Designing a minibinder for an Aromatoleum DUF3304 protein

The target is a DUF3304 domain-containing protein from Aromatoleum.

Target sequence: MYKTTTLTGWLSDLLGQALLLGLLAFALTGCDVATRDAHDDTSSASGLSAYNYTTEGIQEFYLDGAWGSGVGIGGGGGVVCCVALPKYWHAGLSTTIEWRRSDCGKGVDENGWSNCRNDPANPTRALKKTILIEPYEKPEDLQVLFLPDDEIRIYVTGLSPSHPEHPARIGTARPLSADDVTRIFGK

Starting binder sequence: MDPLAVLREIERRYPEVFSVEIRPAGPGGDELFIFVYYRGDDGPRELIFPLDAFDEAALAFAKARLARR

Predicted starting complex, target first:
């Protein structure tokens, strides 16, 4: 009986193939540490860096499985070589960030230091998000900005965040409030 | 490539470099990484490379960063 057009059947097959291809691409990306030497004409070997604008230490983070090191409160600028980055940005370009941060719950002291920093238990929380990469004109370092409320922004630029022309317009890494983030990025 | 020779060459040629180390890091803390510590515009910074993937391209990447600063 073929007189009915079943969109769900076709969509189910296409979604299945897309999920399988997505899983294969993720697995290949996760296993392909050799992309540090990017021979692909469409990709660049870019430095991986991060900046911490939160009140919790980032014990370590990963970009699509590539280890990025840790980032102290108000710290950043260390670079791990290297990750594969498309030479040309396109809409929908994204990456998956996994990170483990302190989960203090006791706030910070008057100088902005975590009240848990000397706690031998030093509770942590693991998080994972897929984040759109902000538009870029050429392949430079990837910069992961850790923001309040577990928000993340990802830029590709050779400029330090303190540079006045940095695309985030965010300034030197330092703890920010959620209101600061709203003021810097709008809304 | 000989990591000790690379470390000595980097420290000798770039006065802003104040330490070069090889130590365990990465997932599970069981891979060796090269850490190059240098004085950047905003204070101390590091360049970090997996030891087993450190080649002429990685060295060129490091040199380009240190020469620009």
């Amino acid at each position: 009986m073929y007189k009915t057009t079943t969109l769900t059947g076709w969509l189910s097959d296409l979604l299945g193939q897309a999920l399988l291809l997505g899983l294969l691409a993720f697995a290949l990306t996760g296993c392909d540490v050799a992309t540090r030497d990017a021979h692909d004409d469409t990709s660049s070997a870019s430095g991986l860096s991060a900046y911490n604008y939160t009140t919790e230490g980032i014990q370590e983070f990963y970009l699509d499985g590539a280890w990025g090191s840790g980032v102290g409160i108000g710290g950043g600028g260390g670079v791990v070589c290297c990750v594969a980055l498309p030479k040309y940005w396109h809409a929908g370009l994204s990456t998956t960030i996994e990170w483990r941060r302190s989960d203090c719950g006791k706030g910070v002291d008057e100088n902005g230091w975590s009240n848990c920093r000397n706690d031998p238990a030093n509770p942590t929380r693991a998080l994972k998000k897929t984040i759109l990469i902000e538009p870029y004109e050429k392949p430079e370092d990837l910069q992961v900005l850790f923001l309040p409320d577990d928000e993340i922004r990802i830029y590709v630029t050779g400029l330090s965040p303190s540079h006045p022309e940095h695309p985030a317009r965010i300034g030197t890494a330092r703890p920010l409030s959620a209101d600061d983030v709203t003021r810097i990025f709008g809304k | 490539m000989d990591p000790l020779a690379v470390l000595r060459e980097i420290e000798r040629r770039y006065p802003e470099v104040f330490s070069v180390e090889i130590r365990p890091a990465g997932p599970g803390g069981d891979e060796l990484f090269i850490f190059v510590y240098y004085r950047g515009d905003d204070g101390p910074r590091e360049l970090i490379f997996p030891l087993d993937a450190f080649d002429e391209a990685a060295l060129a990447f490091a040199k380009a960063r240190l020469a620009r600063r």

All structures and binding effects here are computed estimates, untested by experiment.

What does F61R, in the binder's second helix, do to the starting design?

Prediction: Binding is greatly diminished. F61 rests against the target's G47, V79, C81 and C82, whereas the arginine variant cannot be placed reliably on the target. This largely nonpolar patch probably suits a phenyl ring much better than a charged group that needs water or polar partners. The starting design remains the incumbent.

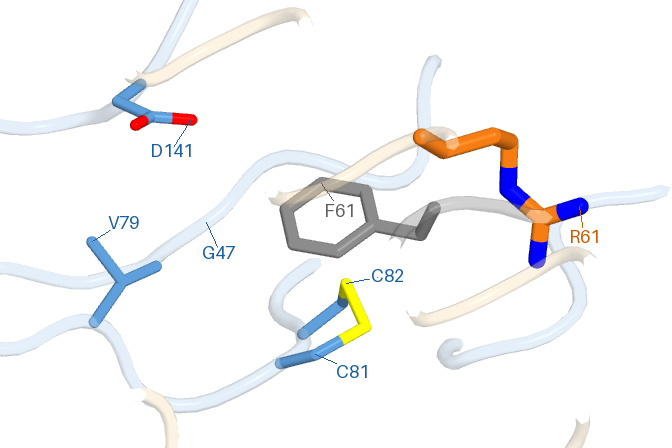
F61R laid onto the earlier pose near target G47, V79, C81, C82 and D141, with the old side chain gray, the new one orange and target residues blue. These views use one predicted model apiece and draw its polar contacts as dashes; the discussion ignores those that don't recur across predictions.

How does the binder fare with D30T+F35Y, in a loop and the second strand?

Prediction: The modelled interface improves, and this variant becomes the incumbent. Position 30 makes no lasting target contact either way, and position 35 only grazes the target's W67 with either ring. The pair removes a negative charge and adds hydroxyl groups, but the contacts do not explain the gain, and neither substitution can be credited alone.

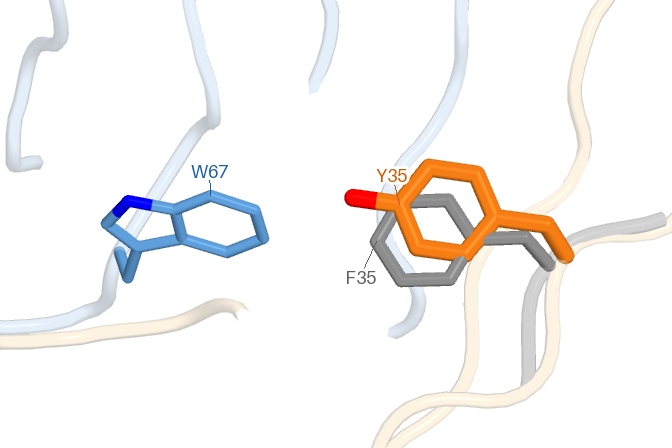
F35Y beside target W67.

What follows from Y35Q+F61Y?

Prediction: The variant is expected to be a weaker binder. Q35 gives up the light touch on W67. Y61 keeps the phenylalanine's contacts and adds a hydrogen bond to the target's D141, but elsewhere the binder's D42 loses its hydrogen bonds to target S160 and S162. A new hydrogen bond need not be a net gain, though either substitution could be responsible here.

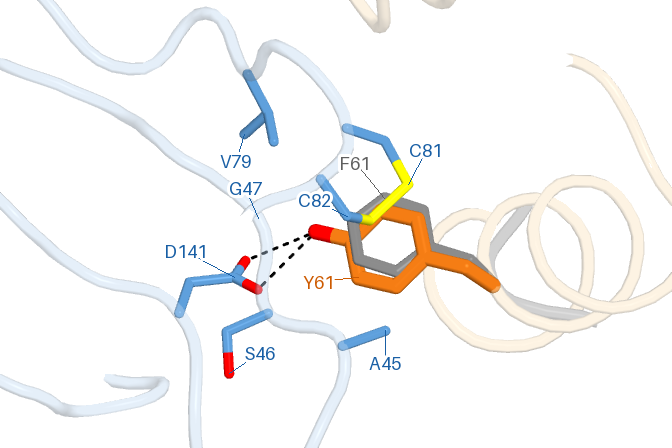
F61Y among target A45, S46, G47, V79, C81, C82 and D141.

Next comes P27L+F49Y, in a loop and the third strand. What happens?

Prediction: The calculation strongly disfavors the pair and finds no dependable pose. In the incumbent, P27 lies against the target's Y62 and W67, and F49 against C81. Proline stiffens a loop and stacks well on aromatic rings, so leucine may sacrifice both advantages. The added hydroxyl at 49 may also fit poorly.

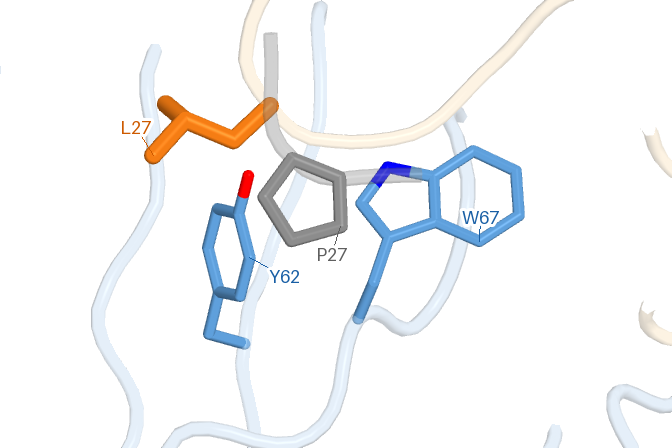
P27L beside target Y62 and W67.

What about G28R+P50E+F61I?

Prediction: Predicted binding is sharply reduced. Loop position 28 still has no regular target partner, and strand position 50 still just brushes C81. I61 retains C81 and C82 and picks up S46, but loses G47 and V79. A branched aliphatic side chain seems not to cover the patch as the ring does, although replacing glycine and proline could also disturb the backbone.

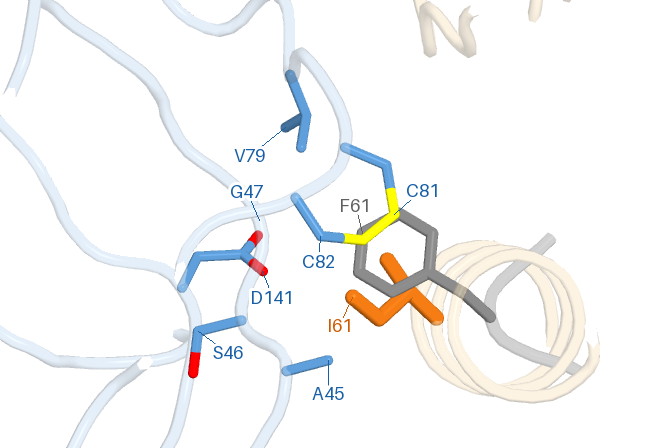
F61I among target A45, S46, G47, V79, C81, C82 and D141.

Where does R45K+E46K+R65S, spanning the third strand and second helix, leave the design?

Prediction: The modelled interface deteriorates. K45 still lies against the target's G77, and K46 keeps the backbone hydrogen bond to V79, which needs no particular side chain. S65 loses the salt bridge to D141. The pose shifts and the binder's R68 pairs with D141 instead, apparently without making up for the combined changes.

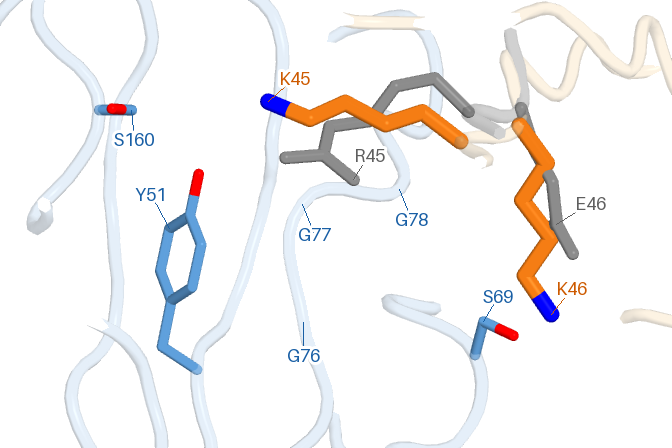
E46K and R45K near target Y51, S69, G76, G77, G78 and S160.

What does P27Y do on its own?

Prediction: It is disfavored by the calculation. The proline's contacts with Y62 and W67 disappear, and the tyrosine meets the target's Q59 instead. An aromatic residue might seem a natural partner for those rings, but the compact, rigid proline appears to fit them better.

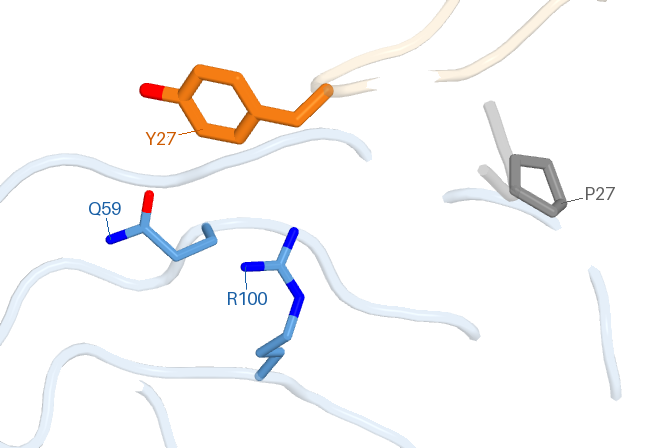
P27Y near target Q59 and R100, with the old binder laid onto the new pose.

Suppose the strands receive F33L+E46F+I48V. What then?

Prediction: A much weaker binder is expected, and its position on the target is uncertain. In the incumbent, F33 sits against W67 and E46 bonds to V79 through the backbone. I48 forms backbone hydrogen bonds with V79 and C81 while its side chain touches V80. Smaller residues at 33 and 48 may loosen the packing around this strand pairing, though F46 could contribute too.

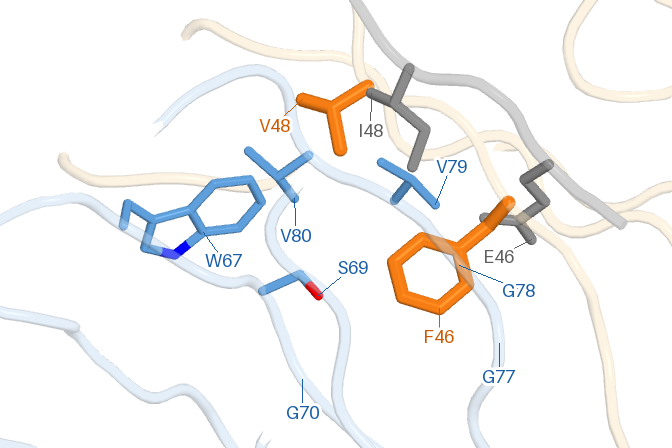
I48V and E46F near target W67, S69, G70, G77, G78, V79 and V80.

How does G26I+L47G+F49R compare with the incumbent?

Prediction: It is predicted to diminish binding severely, and no convincing complex emerges. Before the change, loop residue G26 skims W67, L47 covers V79, and F49 covers C81. Glycine at 47 removes a nonpolar side chain and makes the strand more flexible, while arginine brings charge to a hydrophobic contact. Both are plausible costs, as is crowding at 26.

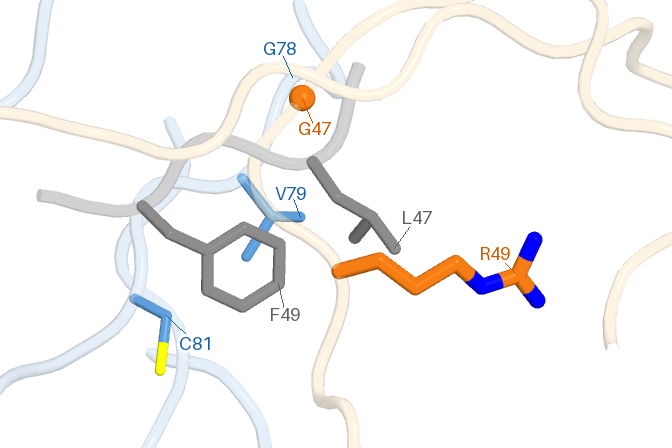
F49R and L47G laid onto the earlier pose near target G78, V79 and C81.

What is the effect of F33M+D42S+L47M?

Prediction: The modelled interface deteriorates badly, leaving no trustworthy pose. The methionines keep positions 33 and 47 hydrophobic, but their flexible chains may match W67 and V79 less closely. At loop position 42, serine lacks the carboxylate that accepts hydrogen bonds from S160 and S162. The individual effects cannot be separated.

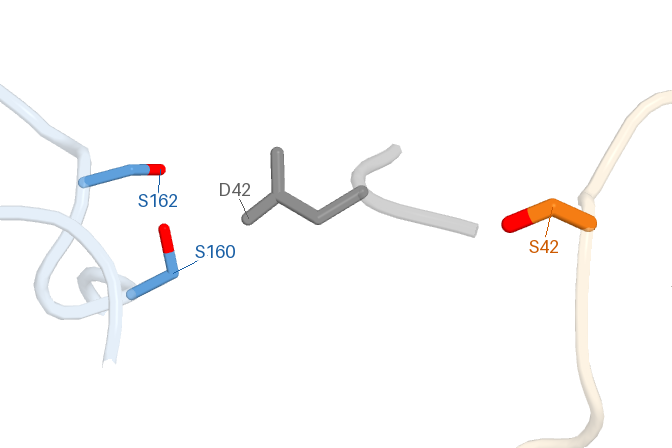
D42S laid onto the earlier pose beside target S160 and S162.

And D42M+F61E+R65T?

Prediction: This combination is heavily disfavored, with no settled binding arrangement. Methionine cannot reproduce the aspartate's bonds to the target serines, and threonine cannot form a salt bridge with D141. Glutamate would put a negative charge on the nonpolar patch, near the already acidic D141. Any of these could matter.

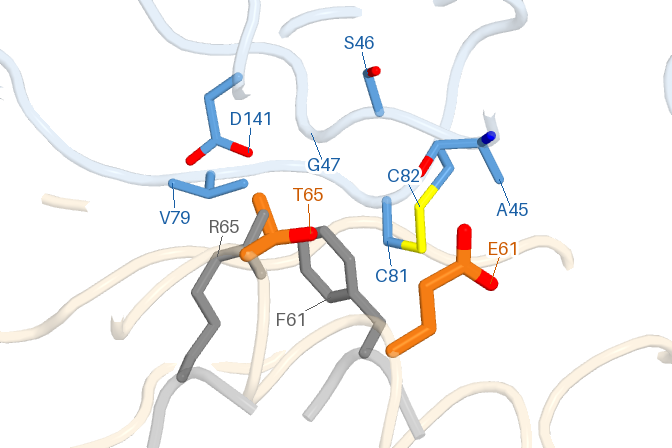
F61E and R65T laid onto the earlier pose near target A45, S46, G47, V79, C81, C82 and D141.

What should we expect from G26D+L47K+I48A?

Prediction: Predicted binding falls steeply, and the binder's placement is again unreliable. Aspartate replaces the glycine beside W67, lysine replaces the leucine on V79, and alanine removes most of the side chain that meets V80. Backbone hydrogen bonds remain chemically possible, but the strand probably needs nonpolar packing to support them.

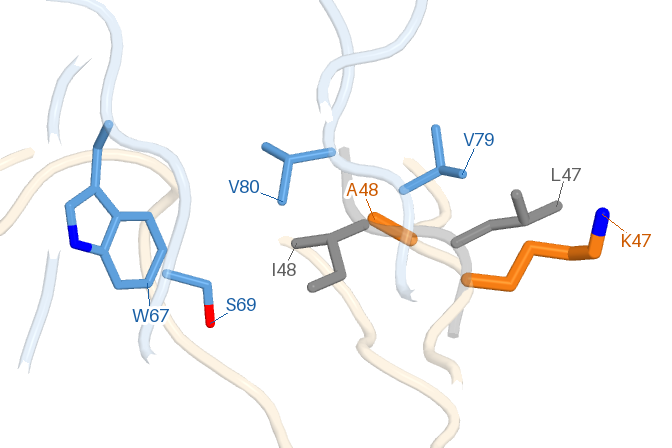
I48A and L47K near target W67, S69, V79 and V80.

What does A58M do in the second helix?

Prediction: It is predicted to boost binding and becomes the incumbent. Alanine has no consistent target contact, while the longer methionine reaches C81, already a partner of F49 and F61. The binder's E46 also regains a contact with G78 seen in the starting design. The likely benefit is extra hydrophobic packing with the existing anchors left intact.

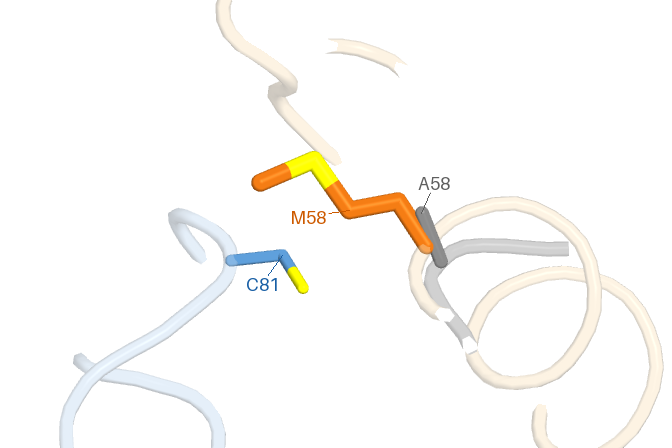
A58M beside target C81.

How does this round's E16A+G40S+K63R, in loops and the second helix, turn out?

Prediction: The variant is expected to be a stronger binder and takes over as incumbent. None of these positions holds a steady contact with the target before or after. An effect on the binder's shape or overall charge is possible, but the contacts offer no explanation.

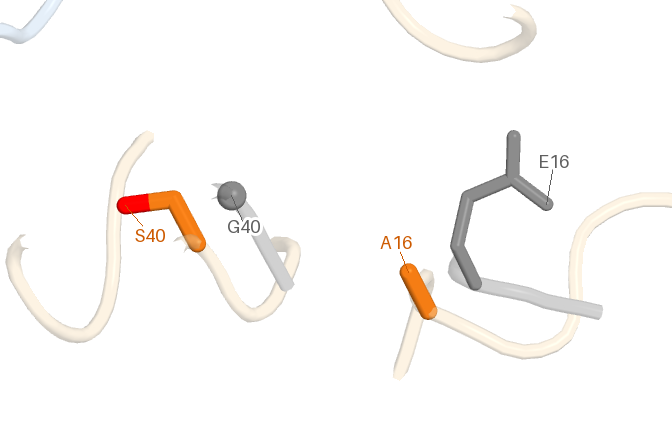
E16A and G40S, with no target residue close enough to be drawn.

What does P27Y do in this updated background?

Prediction: Predicted binding is reduced. The tyrosine again leaves Y62 and W67, this time for the target's R100, and D42 loses its hydrogen bond to S162. The same outcome in different backgrounds strengthens the case for proline.

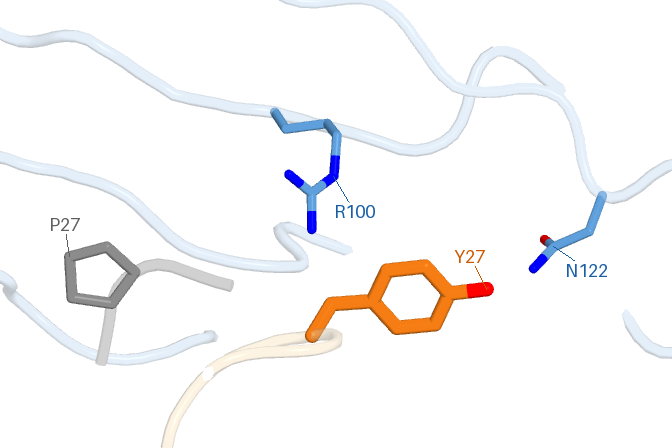
P27Y near target R100 and N122, with the old binder laid onto the new pose.

What happens with L32D, in the second strand?

Prediction: The calculation disfavors it by a wide margin. Neither residue keeps up any contact with the target, yet P27 loses Y62 and W67, and D42 loses its bond to S160. Leucine may support the binder's fold, so that a charge here displaces the loops that do make contact.

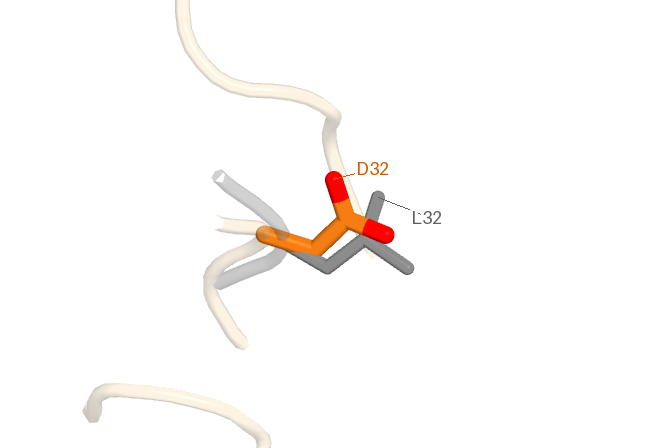
L32D with the old binder laid onto the new pose and no target residue close enough to be drawn.

The best design overall carries E16A+D30T+F35Y+G40S+A58M+K63R and is expected to be a much stronger binder than the start. Its confidently modelled interface keeps the original contacts and adds the bond from D42 to S162. M58's contact with C81 is not among the steady ones in this final model, so that explanation stays tentative.

Final binder sequence: MDPLAVLREIERRYPAVFSVEIRPAGPGGTELFIYVYYRSDDGPRELIFPLDAFDEAMLAFARARLARR

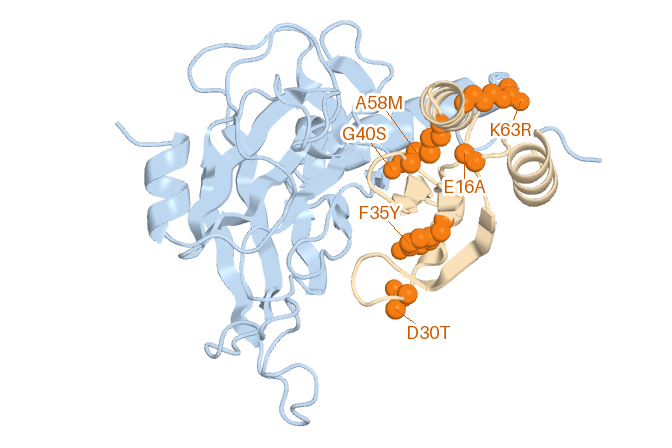
The final complex, with the target pale blue, the binder pale orange and side chains that differ from the start as orange spheres.

What, then, does this target want? The predictions favor a binder strand that pairs through the backbone at 46 and 48 with target V79 and C81, while R45 and E46 lie against G77 and G78. Hydrophobic L47, I48 and F49 cover V79, V80 and C81, and F61 spans G47, V79, C81 and C82, with methionine favored nearby at 58. Target W67 takes A25, F33 and the compact P27, which also meets Y62. The polar partners are an aspartate at 42 for target S160 and S162 and an arginine at 65 for D141.

The predictions disfavor charge at binder positions 61 and 32 and tyrosine at 27. Combinations that shrink or charge the hydrophobic strand, or remove the polar partners, are also disfavored, though the share of each substitution is unknown.